Minibinder variants against the chi subunit of bacterial DNA polymerase III

The target is the chi subunit of bacterial DNA polymerase III: MKLDFWQYTHDPVEKVVALIAKRTLGEGERVLVVSDNADQRAAIARALWQAGPESFLANGEADAPGADAQPILLSAELSAANGASHLILADGTFRNAEGFARVFLLFPPDRAPDARQAWRAQDGRESVERAYFAQEDGRWVKKG

The starting minibinder is: SILKEFEKYPIAYALSLADYLIEEGFSDQESFSDEEILEIADFFRDFFKDVDANGPENPELSIPERVARAFVRSQ

Backbone model:
Amino acid sequence: MKLDFWQYTHDPVEKVVALIAKRTLGEGERVLVVSDNADQRAAIARALWQAGPESFLANGEADAPGADAQPILLSAELSAANGASHLILADGTFRNAEGFARVFLLFPPDRAPDARQAWRAQDGRESVERAYFAQEDGRWVKKG
Amino acid sequence: SILKEFEKYPIAYALSLADYLIEEGFSDQESFSDEEILEIADFFRDFFKDVDANGPENPELSIPERVARAFVRSQ
Repeated sequence: MKLDFWQYTHDPVEKVVALIAKRTLGEGERVLVVSDNADQRAAIARALWQAGPESFLANGEADAPGADAQPILLSAELSAANGASHLILADGTFRNAEGFARVFLLFPPDRAPDARQAWRAQDGRESVERAYFAQEDGRWVKKG
Repeated sequence: SILKEFEKYPIAYALSLADYLIEEGFSDQESFSDEEILEIADFFRDFFKDVDANGPENPELSIPERVARAFVRSQ
């Protein structure tokens, strides 16, 4: 499992979700986006619909009809009804997420202590590869 | 192309557009039937064929908004 820690500063989190999801769909993989905040999930859905003039990303709520057909699901829970291999934790809260090939924890600077704790909690787990990225001058820079 | 991306997930795109139509006030319906979803998929496909052939109309608008406006005008 690859676990990426992405600290956003310049872009709103919904734009960061759209960036990752677009790349993931381009790789032929499906996505589960998790947030406990329904308003945040709605903002993410709009960002996915409006990803750019040449790009739009189909999505739906995990409890909506046709969830199993969606390439991107939005949910409050860790349940990949669409068979997603890629998990985006969009609300800054780390969740132990076994069964995913790739996990992204997106967090603002004020959640960095929580992200650091989640990073250290992976110490000694041989099955987990970690990376840390921070947004600098609108660009993503690997920090560790 | 836009059409090629749509053809990867035509039903998912139709479902997403149906949700968009309801949430953004383009439709008074509470939900769409399975048959209506297939009709939306066909409309969406034809819309993207036109965009690929002739270029985008109103490129400042998002794709869902452009499709929604075209869909409402076709009704």

All structures and outcomes here are computed predictions, with no binding measurements behind them.

Round 1 changes binder Tyr9 to Asn, Tyr20 to Gln, Phe44 to Arg and Pro64 to Thr, and this variant is predicted to fall far short of the starting design, which remains the incumbent. Originally, Tyr9 rests on target Pro71, Tyr20 and Pro64 on target Trp49, and Phe44 on target Phe56. The variant has no reliable pose. Putting polar or charged groups against these nonpolar rings plausibly costs hydrophobic contact, though no single substitution can be blamed.

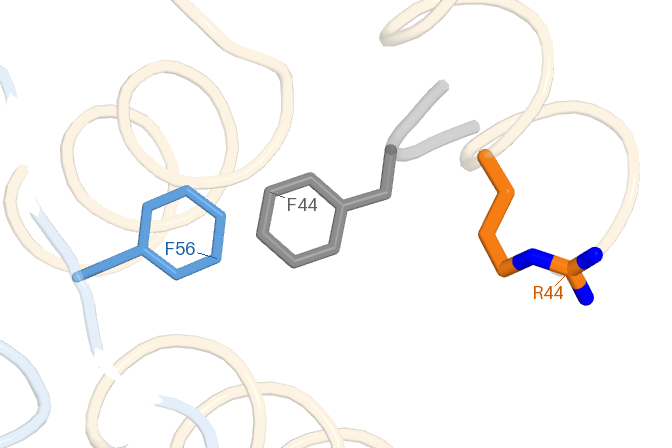
Phe44 to Arg near target Phe56, overlaid on the incumbent's pose, with the old side chain gray, the new one orange and target residues blue. Only one of the repeated predictions is pictured each time, with dashes for its possible hydrogen bonds; the discussion ignores those that don't recur across predictions.

Round 2 changes binder Glu23 to Ala, and predicted affinity improves greatly. The glutamate, in helix 2, has no steady partner on the target, whereas the alanine lies against target Trp49, which binder Asp19 now also touches. A methyl group probably suits the edge of the indole better than a long, charged side chain that prefers water. This variant becomes the incumbent.

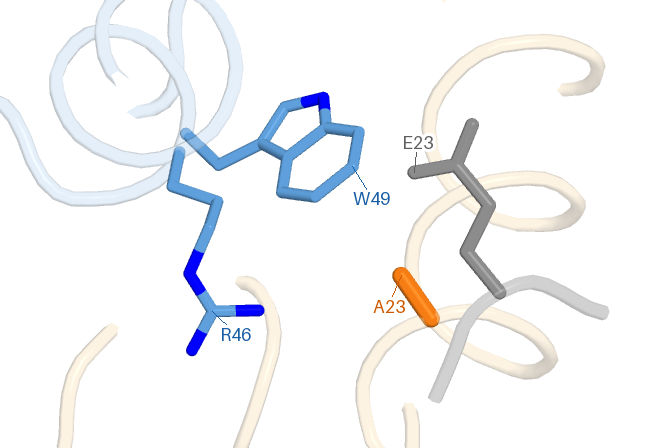
Glu23 to Ala, with target Arg46 and Trp49.

Round 3 changes binder Ile63 to Leu, and with this substitution the binder is expected to underperform the incumbent. Either side chain reaches from helix 4 to target Glu54, Ser55 and Phe56, but binder Asp19 loses touch with target Trp49. The different branching may shift how this particular design sits, and Ile63 stays.

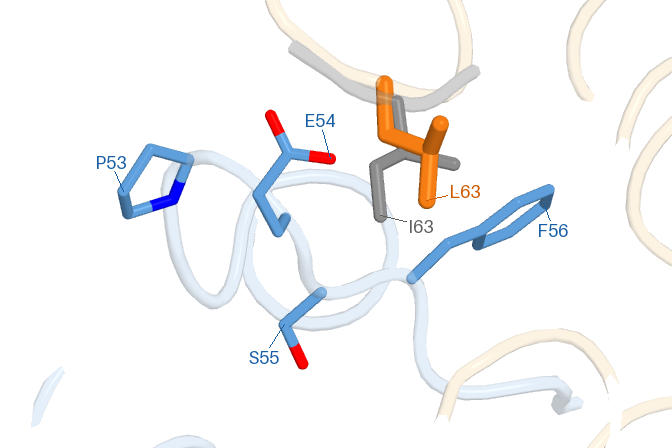
Ile63 to Leu, beside target Pro53, Glu54, Ser55 and Phe56.

Round 4 changes binder Tyr9 to Arg, Glu24 to Asp, Leu61 to Met and Pro64 to Ile. Put simply, the set makes the modelled binder stick far less tightly, and it is dropped. Position 9 still meets target Pro71, position 24 keeps its salt bridge to target Arg46, position 64 stays on target Trp49 and Phe56, and position 61 still has no steady contact. Binder Ala12 and Ser16 even gain hydrogen bonds, so the contacts do not explain the loss.

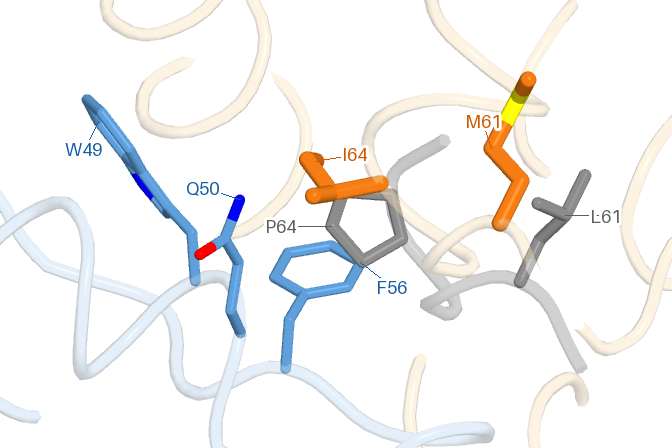
Pro64 to Ile and Leu61 to Met, with target Trp49, Gln50 and Phe56.

Round 5 changes binder Ala12 to Phe, Tyr13 to Trp, Leu15 to Arg and Ile63 to Met, and the binder bearing them is predicted to do far worse than the incumbent. The first three, all in helix 2, previously meet target Gln70, Phe56 and Gly66 respectively, while Ile63 lies along target Glu54 through Phe56. The variant cannot be placed with confidence and is set aside. Added bulk on this closely fitted helix face may be the cause.

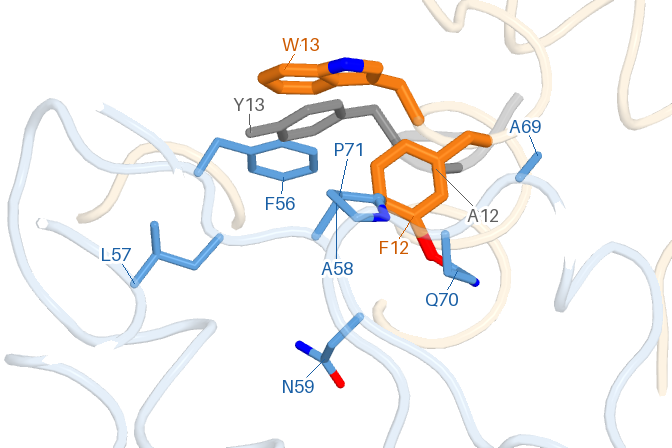
Ala12 to Phe and Tyr13 to Trp, with target Phe56, Ala58 and Gln70.

Round 6 changes binder Tyr13 to Phe, Ile63 to Leu, Pro64 to Ala and Val67 to Ala. Computed affinity improves, and all four pass into the incumbent. Lacking the hydroxyl, Phe13 gives up a hydrogen bond to the backbone of target Phe56 but still lies against that residue and target Ala58. Leu63 trades contact with target Phe56 for a hydrogen bond between its own backbone and that of target Gly52. Ala64 keeps target Phe56 but leaves Trp49, and position 67 has no steady contact either way.

Elsewhere, binder Ala12 gains contact with target Ala69 and a backbone hydrogen bond to target Gln70, binder Ser16 bonds to target Trp49, and binder Phe44 leaves target Phe56. Smaller side chains on helix 4 may let helix 2 settle closer, but the credit belongs to the set.

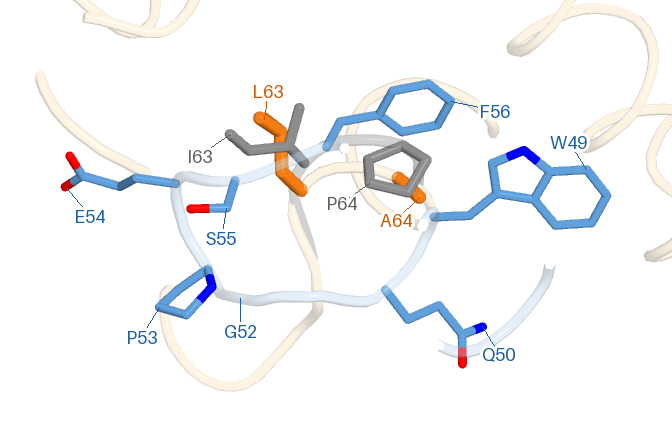
Ile63 to Leu and Pro64 to Ala, with target Trp49 and the loop from Gly52 through Phe56.

Round 7 changes binder Tyr9 to Asp, and as long as this is included the binder is expected to trail the incumbent by a wide margin. This loop residue leaves target Pro71 for a salt bridge with target Arg30, while binder Ala64 picks up target Trp49. The new ion pair may not repay the cost of drawing a carboxylate out of water beside a nonpolar patch. Tyr9 stays.

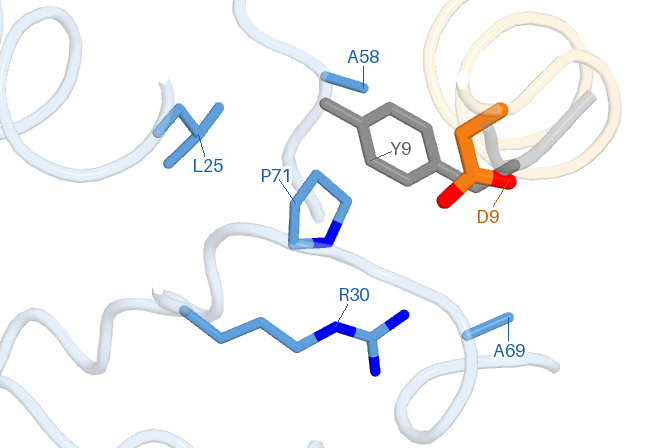
Tyr9 to Asp, with target Arg30 and Pro71.

Round 8 returns binder Leu63 to Ile, and the binder is predicted to stick about as tightly as before. The backbone hydrogen bond moves from target Gly52 to Pro53, and the residue touches target Pro53 as well as Glu54 and Ser55. Binder Tyr20 reaches target Phe56 and binder Arg66 pairs with target Glu54, while binder Ser62 loses target Gln50. Together with round 3, this suggests that the preference between the two isomers depends on their surroundings. Leu63 is retained.

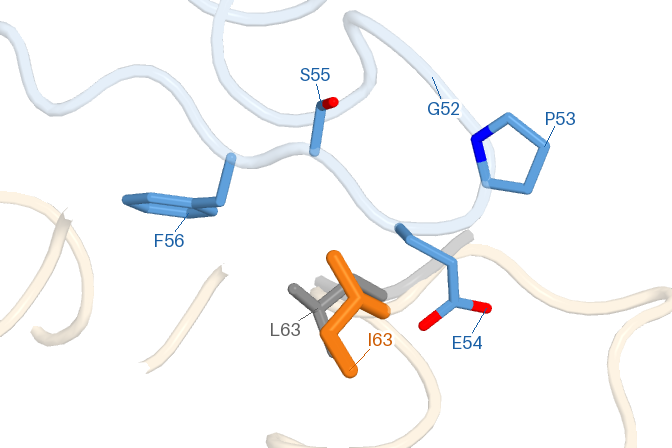
Leu63 to Ile, along the target loop from Gly52 through Phe56.

Round 9 changes binder Glu60 to Gly, Ala64 to Gly, Arg66 to Gln and Ala67 to Val, and the variant greatly underperforms the incumbent in the prediction. Contact from position 64 to target Phe56 becomes marginal, as does that from position 66 to target Pro53. Val67 only grazes target Phe56, and position 60 remains unengaged. Binder Leu17, Phe44 and Phe48 gain contact with the target's aromatic rings, but the hydrogen bonds that Ala12 and Ser16 acquired in round 6 disappear. The glycines may loosen helix 4 and the loop before it. None is kept.

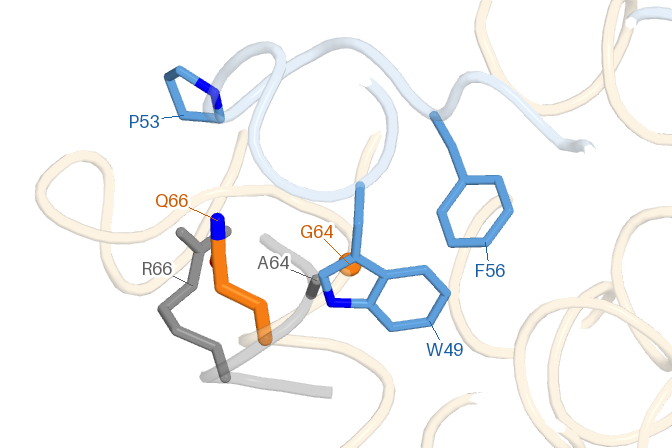
Ala64 to Gly and Arg66 to Gln, with target Trp49, Pro53 and Phe56.

Round 10 changes binder Tyr9 to Glu, Ala12 to Gly, Glu57 to Val and Pro59 to Glu, and predicted affinity falls sharply. In the incumbent, which stands, Tyr9 and Ala12 cover target Ala69 through Pro71, whereas Glu57 and Pro59 have little or no target contact. No dependable pose emerges for the variant. An acid at position 9 echoes round 7, and glycine at position 12 removes a contacting methyl and may weaken helix 2.

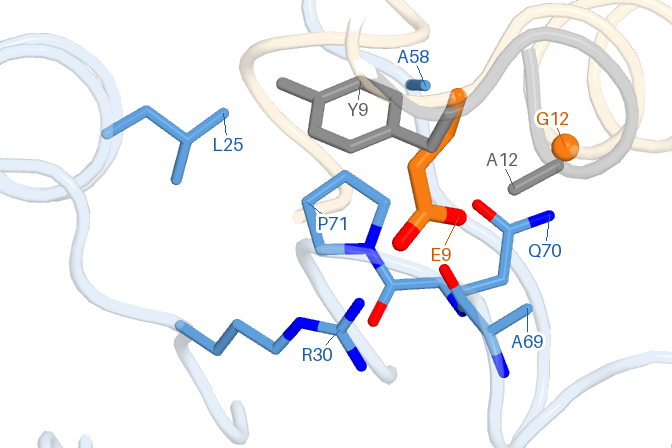
Tyr9 to Glu and Ala12 to Gly, overlaid on the incumbent's pose, with target Arg30, Ala69, Gln70 and Pro71.

Round 11 changes binder Ala12 to Tyr, Ser16 to Phe, Asp19 to Ala and Tyr20 to Met. With these in place, the binder is expected to lag far behind the incumbent, so they are discarded. Ser16 normally fits against target Phe56 and Ala58 while hydrogen bonding to target Trp49 and the backbone of Asn59, and binder Asp19 and Tyr20 also lean on that tryptophan. The variant's placement is uncertain, but phenylalanine cannot make the serine's bonds, and rings at positions 12 and 16 probably crowd the interface.

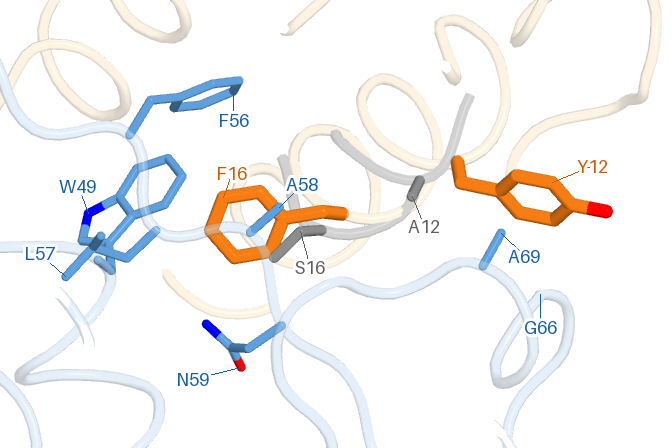
Ser16 to Phe and Ala12 to Tyr, with target Trp49, Phe56, Asn59 and Ala69.

Round 12 changes binder Phe13 to Gln, Ser16 to Asn, Leu17 to Ala and Leu63 to Phe, which makes the modelled binder hold on far less tightly. In the incumbent, the first three all touch target Phe56, and Leu63 follows the target loop just before it. The variant finds no convincing pose, possibly because it strips nonpolar cover from that ring while enlarging the snugly placed serine. The incumbent is unchanged.

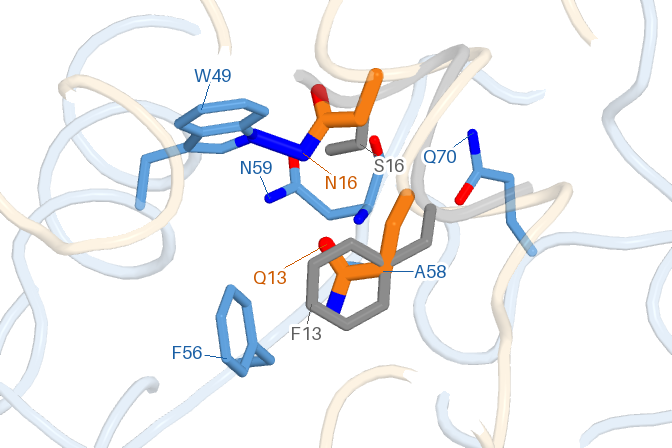
Ser16 to Asn and Phe13 to Gln, with target Trp49, Phe56, Ala58 and Asn59.

Round 13 changes binder Tyr9 to Val and Phe13 to Arg, and the binder bearing both is predicted to perform far below the incumbent. The old rings rest on target Pro71 and on target Phe56 and Ala58 respectively, and the new side chains cannot be reliably located. Burying a charge at position 13 is a likely penalty, although the valine may contribute. Neither is adopted.

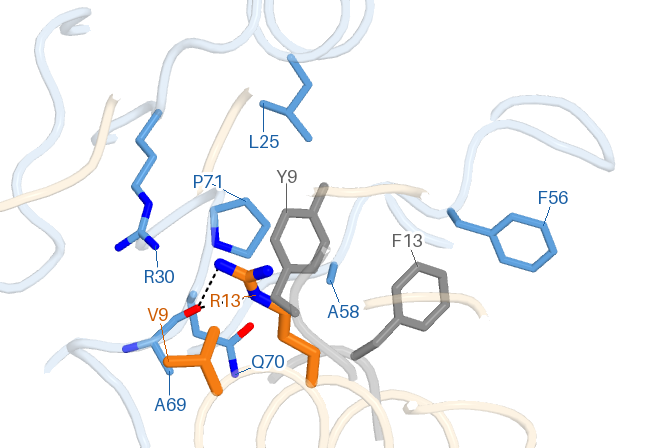
Phe13 to Arg and Tyr9 to Val, with target Phe56, Ala58 and Pro71.

Round 14 changes binder Phe44 to Met and Arg66 to Gln. Predicted affinity improves, and the pair joins the incumbent. Met44, in helix 3, reaches target Phe56, which the phenylalanine no longer touched steadily, and Gln66 preserves the arginine's hydrogen bond to the backbone of target Pro53. Binder Phe48 also gains target Phe56, and binder Pro56 and Leu63 gain target Pro53, though the salt bridge from binder Glu24 to target Arg46 goes. Flexible methionine may fit around the target ring more easily, but neither substitution is tested alone.

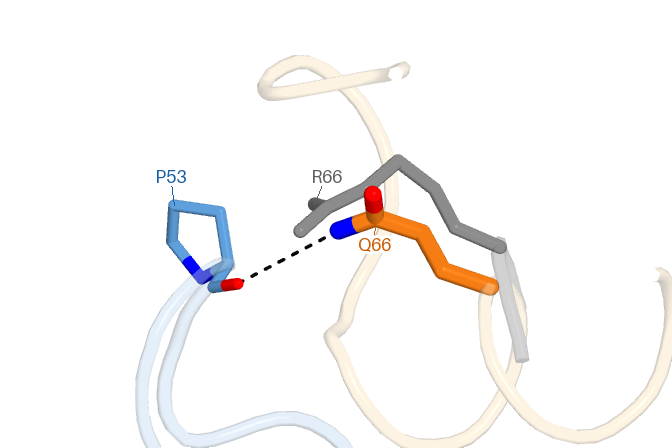
Arg66 to Gln, beside target Pro53.

Round 15 changes binder Tyr9 to Asn, and with it the binder is expected to track the incumbent closely. Contact with target Pro71 gives way to a faint brush with target Ala69, and binder Glu24 again pairs with target Arg46. The tyrosine ring thus looks dispensable here, which points to charge as the trouble in round 7 and to the other substitutions in round 1, although the backgrounds differ. Tyr9 is kept.

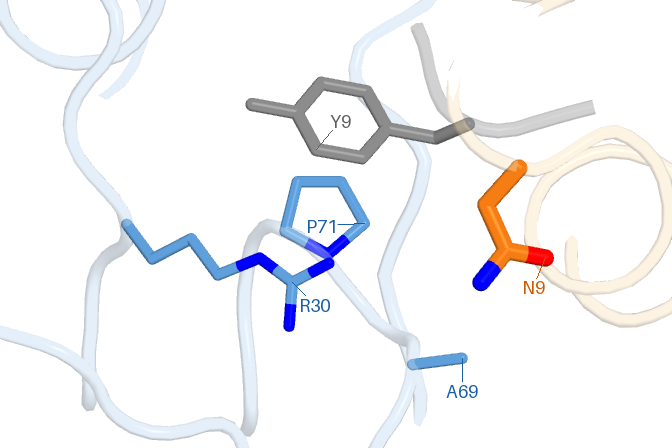
Tyr9 to Asn, with target Arg30, Ala69 and Pro71.

Round 16 changes binder Phe13 to Met, Ser16 to Trp, Met44 to Phe and Ser62 to Phe. In short, the binder is predicted to stick much more weakly, and the set is dropped. The incumbent's residues 13, 16 and 44 surround target Phe56, and its Ser62 touches target Gln50. The variant has no trustworthy pose, but tryptophan in the serine's small space at position 16 is a plausible cause.

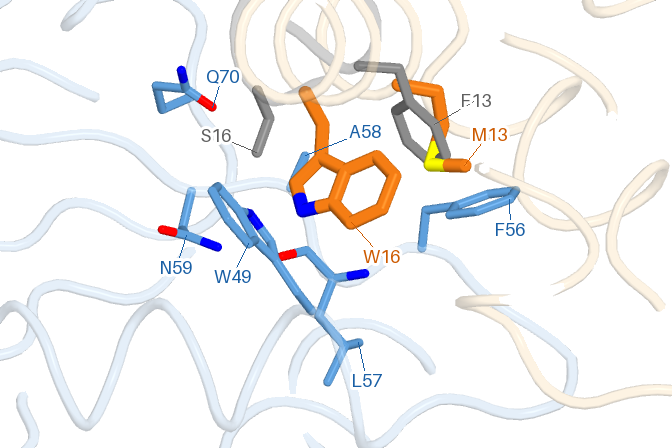
Ser16 to Trp and Phe13 to Met, with target Trp49, Phe56, Ala58 and Asn59.

Round 17 changes binder Tyr9 to Val, Ser16 to Tyr, Ser62 to His and Ala64 to Ile, and the variant is computed to fare far worse than the incumbent, which stays. The old residues meet target Pro71, Gln50 and the patch around Trp49 and Phe56, while the new arrangement is unresolved. As in rounds 11 and 16, a ring at position 16 accompanies a large loss, though always among other substitutions.

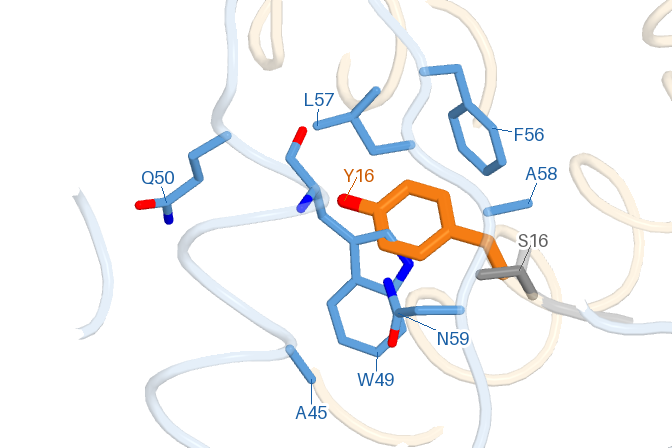
Ser16 to Tyr, overlaid on the incumbent's pose, with target Trp49, Phe56, Ala58 and Asn59.

Round 18 changes binder Ala64 to Phe, and predicted affinity is essentially unchanged. The ring keeps the alanine's contacts with target Trp49 and Phe56 and adds target Leu57, and binder Leu63 reaches target Phe56. However, binder Ala12 loses its hydrogen bond to target Gln70, and binder Ser16 loses both its bond to target Trp49 and its contact with target Phe56. Gains on helix 4 seem to cancel losses on helix 2, and Ala64 remains.

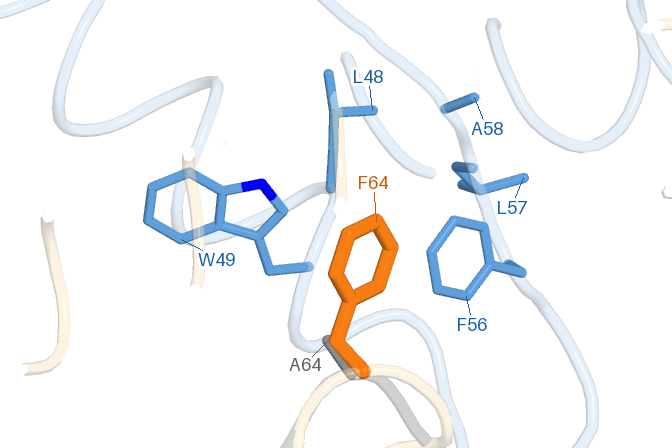
Ala64 to Phe, with target Trp49, Phe56 and Leu57.

The best design overall is the incumbent from round 14, predicted to bind far better than the start. It carries Tyr13 to Phe, Glu23 to Ala, Phe44 to Met, Ile63 to Leu, Pro64 to Ala, Arg66 to Gln and Val67 to Ala, and its interface is modelled with confidence.

Its sequence is: SILKEFEKYPIAFALSLADYLIAEGFSDQESFSDEEILEIADFMRDFFKDVDANGPENPELSLAEQAARAFVRSQ

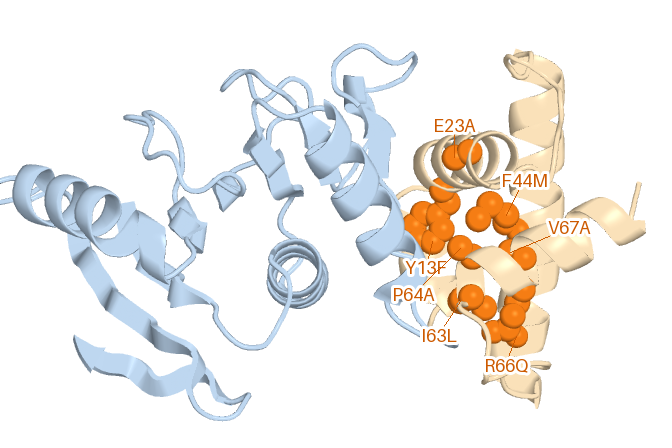
The whole final complex, with the target pale blue, the binder pale orange and side chains that differ from the start as orange spheres.

The predictions favor a binder that covers target Trp49 and Phe56 with mostly nonpolar side chains. Binder Phe13, Leu17, Met44 and Phe48 surround the phenylalanine, binder Asp19, Tyr20 and Ala23 line the tryptophan, and Ala64 touches both. Alanine in place of glutamate at position 23 is the clearest single gain. Small residues are also favored at binder positions 12 and 16, where alanine sits close to target Ala69 and Gln70, and serine hydrogen bonds to target Trp49 and Asn59. Along the target loop from Gly52 through Ser55, the favored designs offer leucine or isoleucine at binder position 63 and a hydrogen bond donor at 66.

Binder position 9 accepts tyrosine or asparagine, and position 64 alanine or phenylalanine. The predictions argue directly against aspartate at 9 and, less certainly because these come in combinations, against bulk at 12 or 16, strongly polar or charged residues at 13 or 44, and glycine in the contacting helices. An added salt bridge or contact does not by itself mean tighter predicted binding, and the best-ranked design combines cover for both target rings with a closely seated helix 2.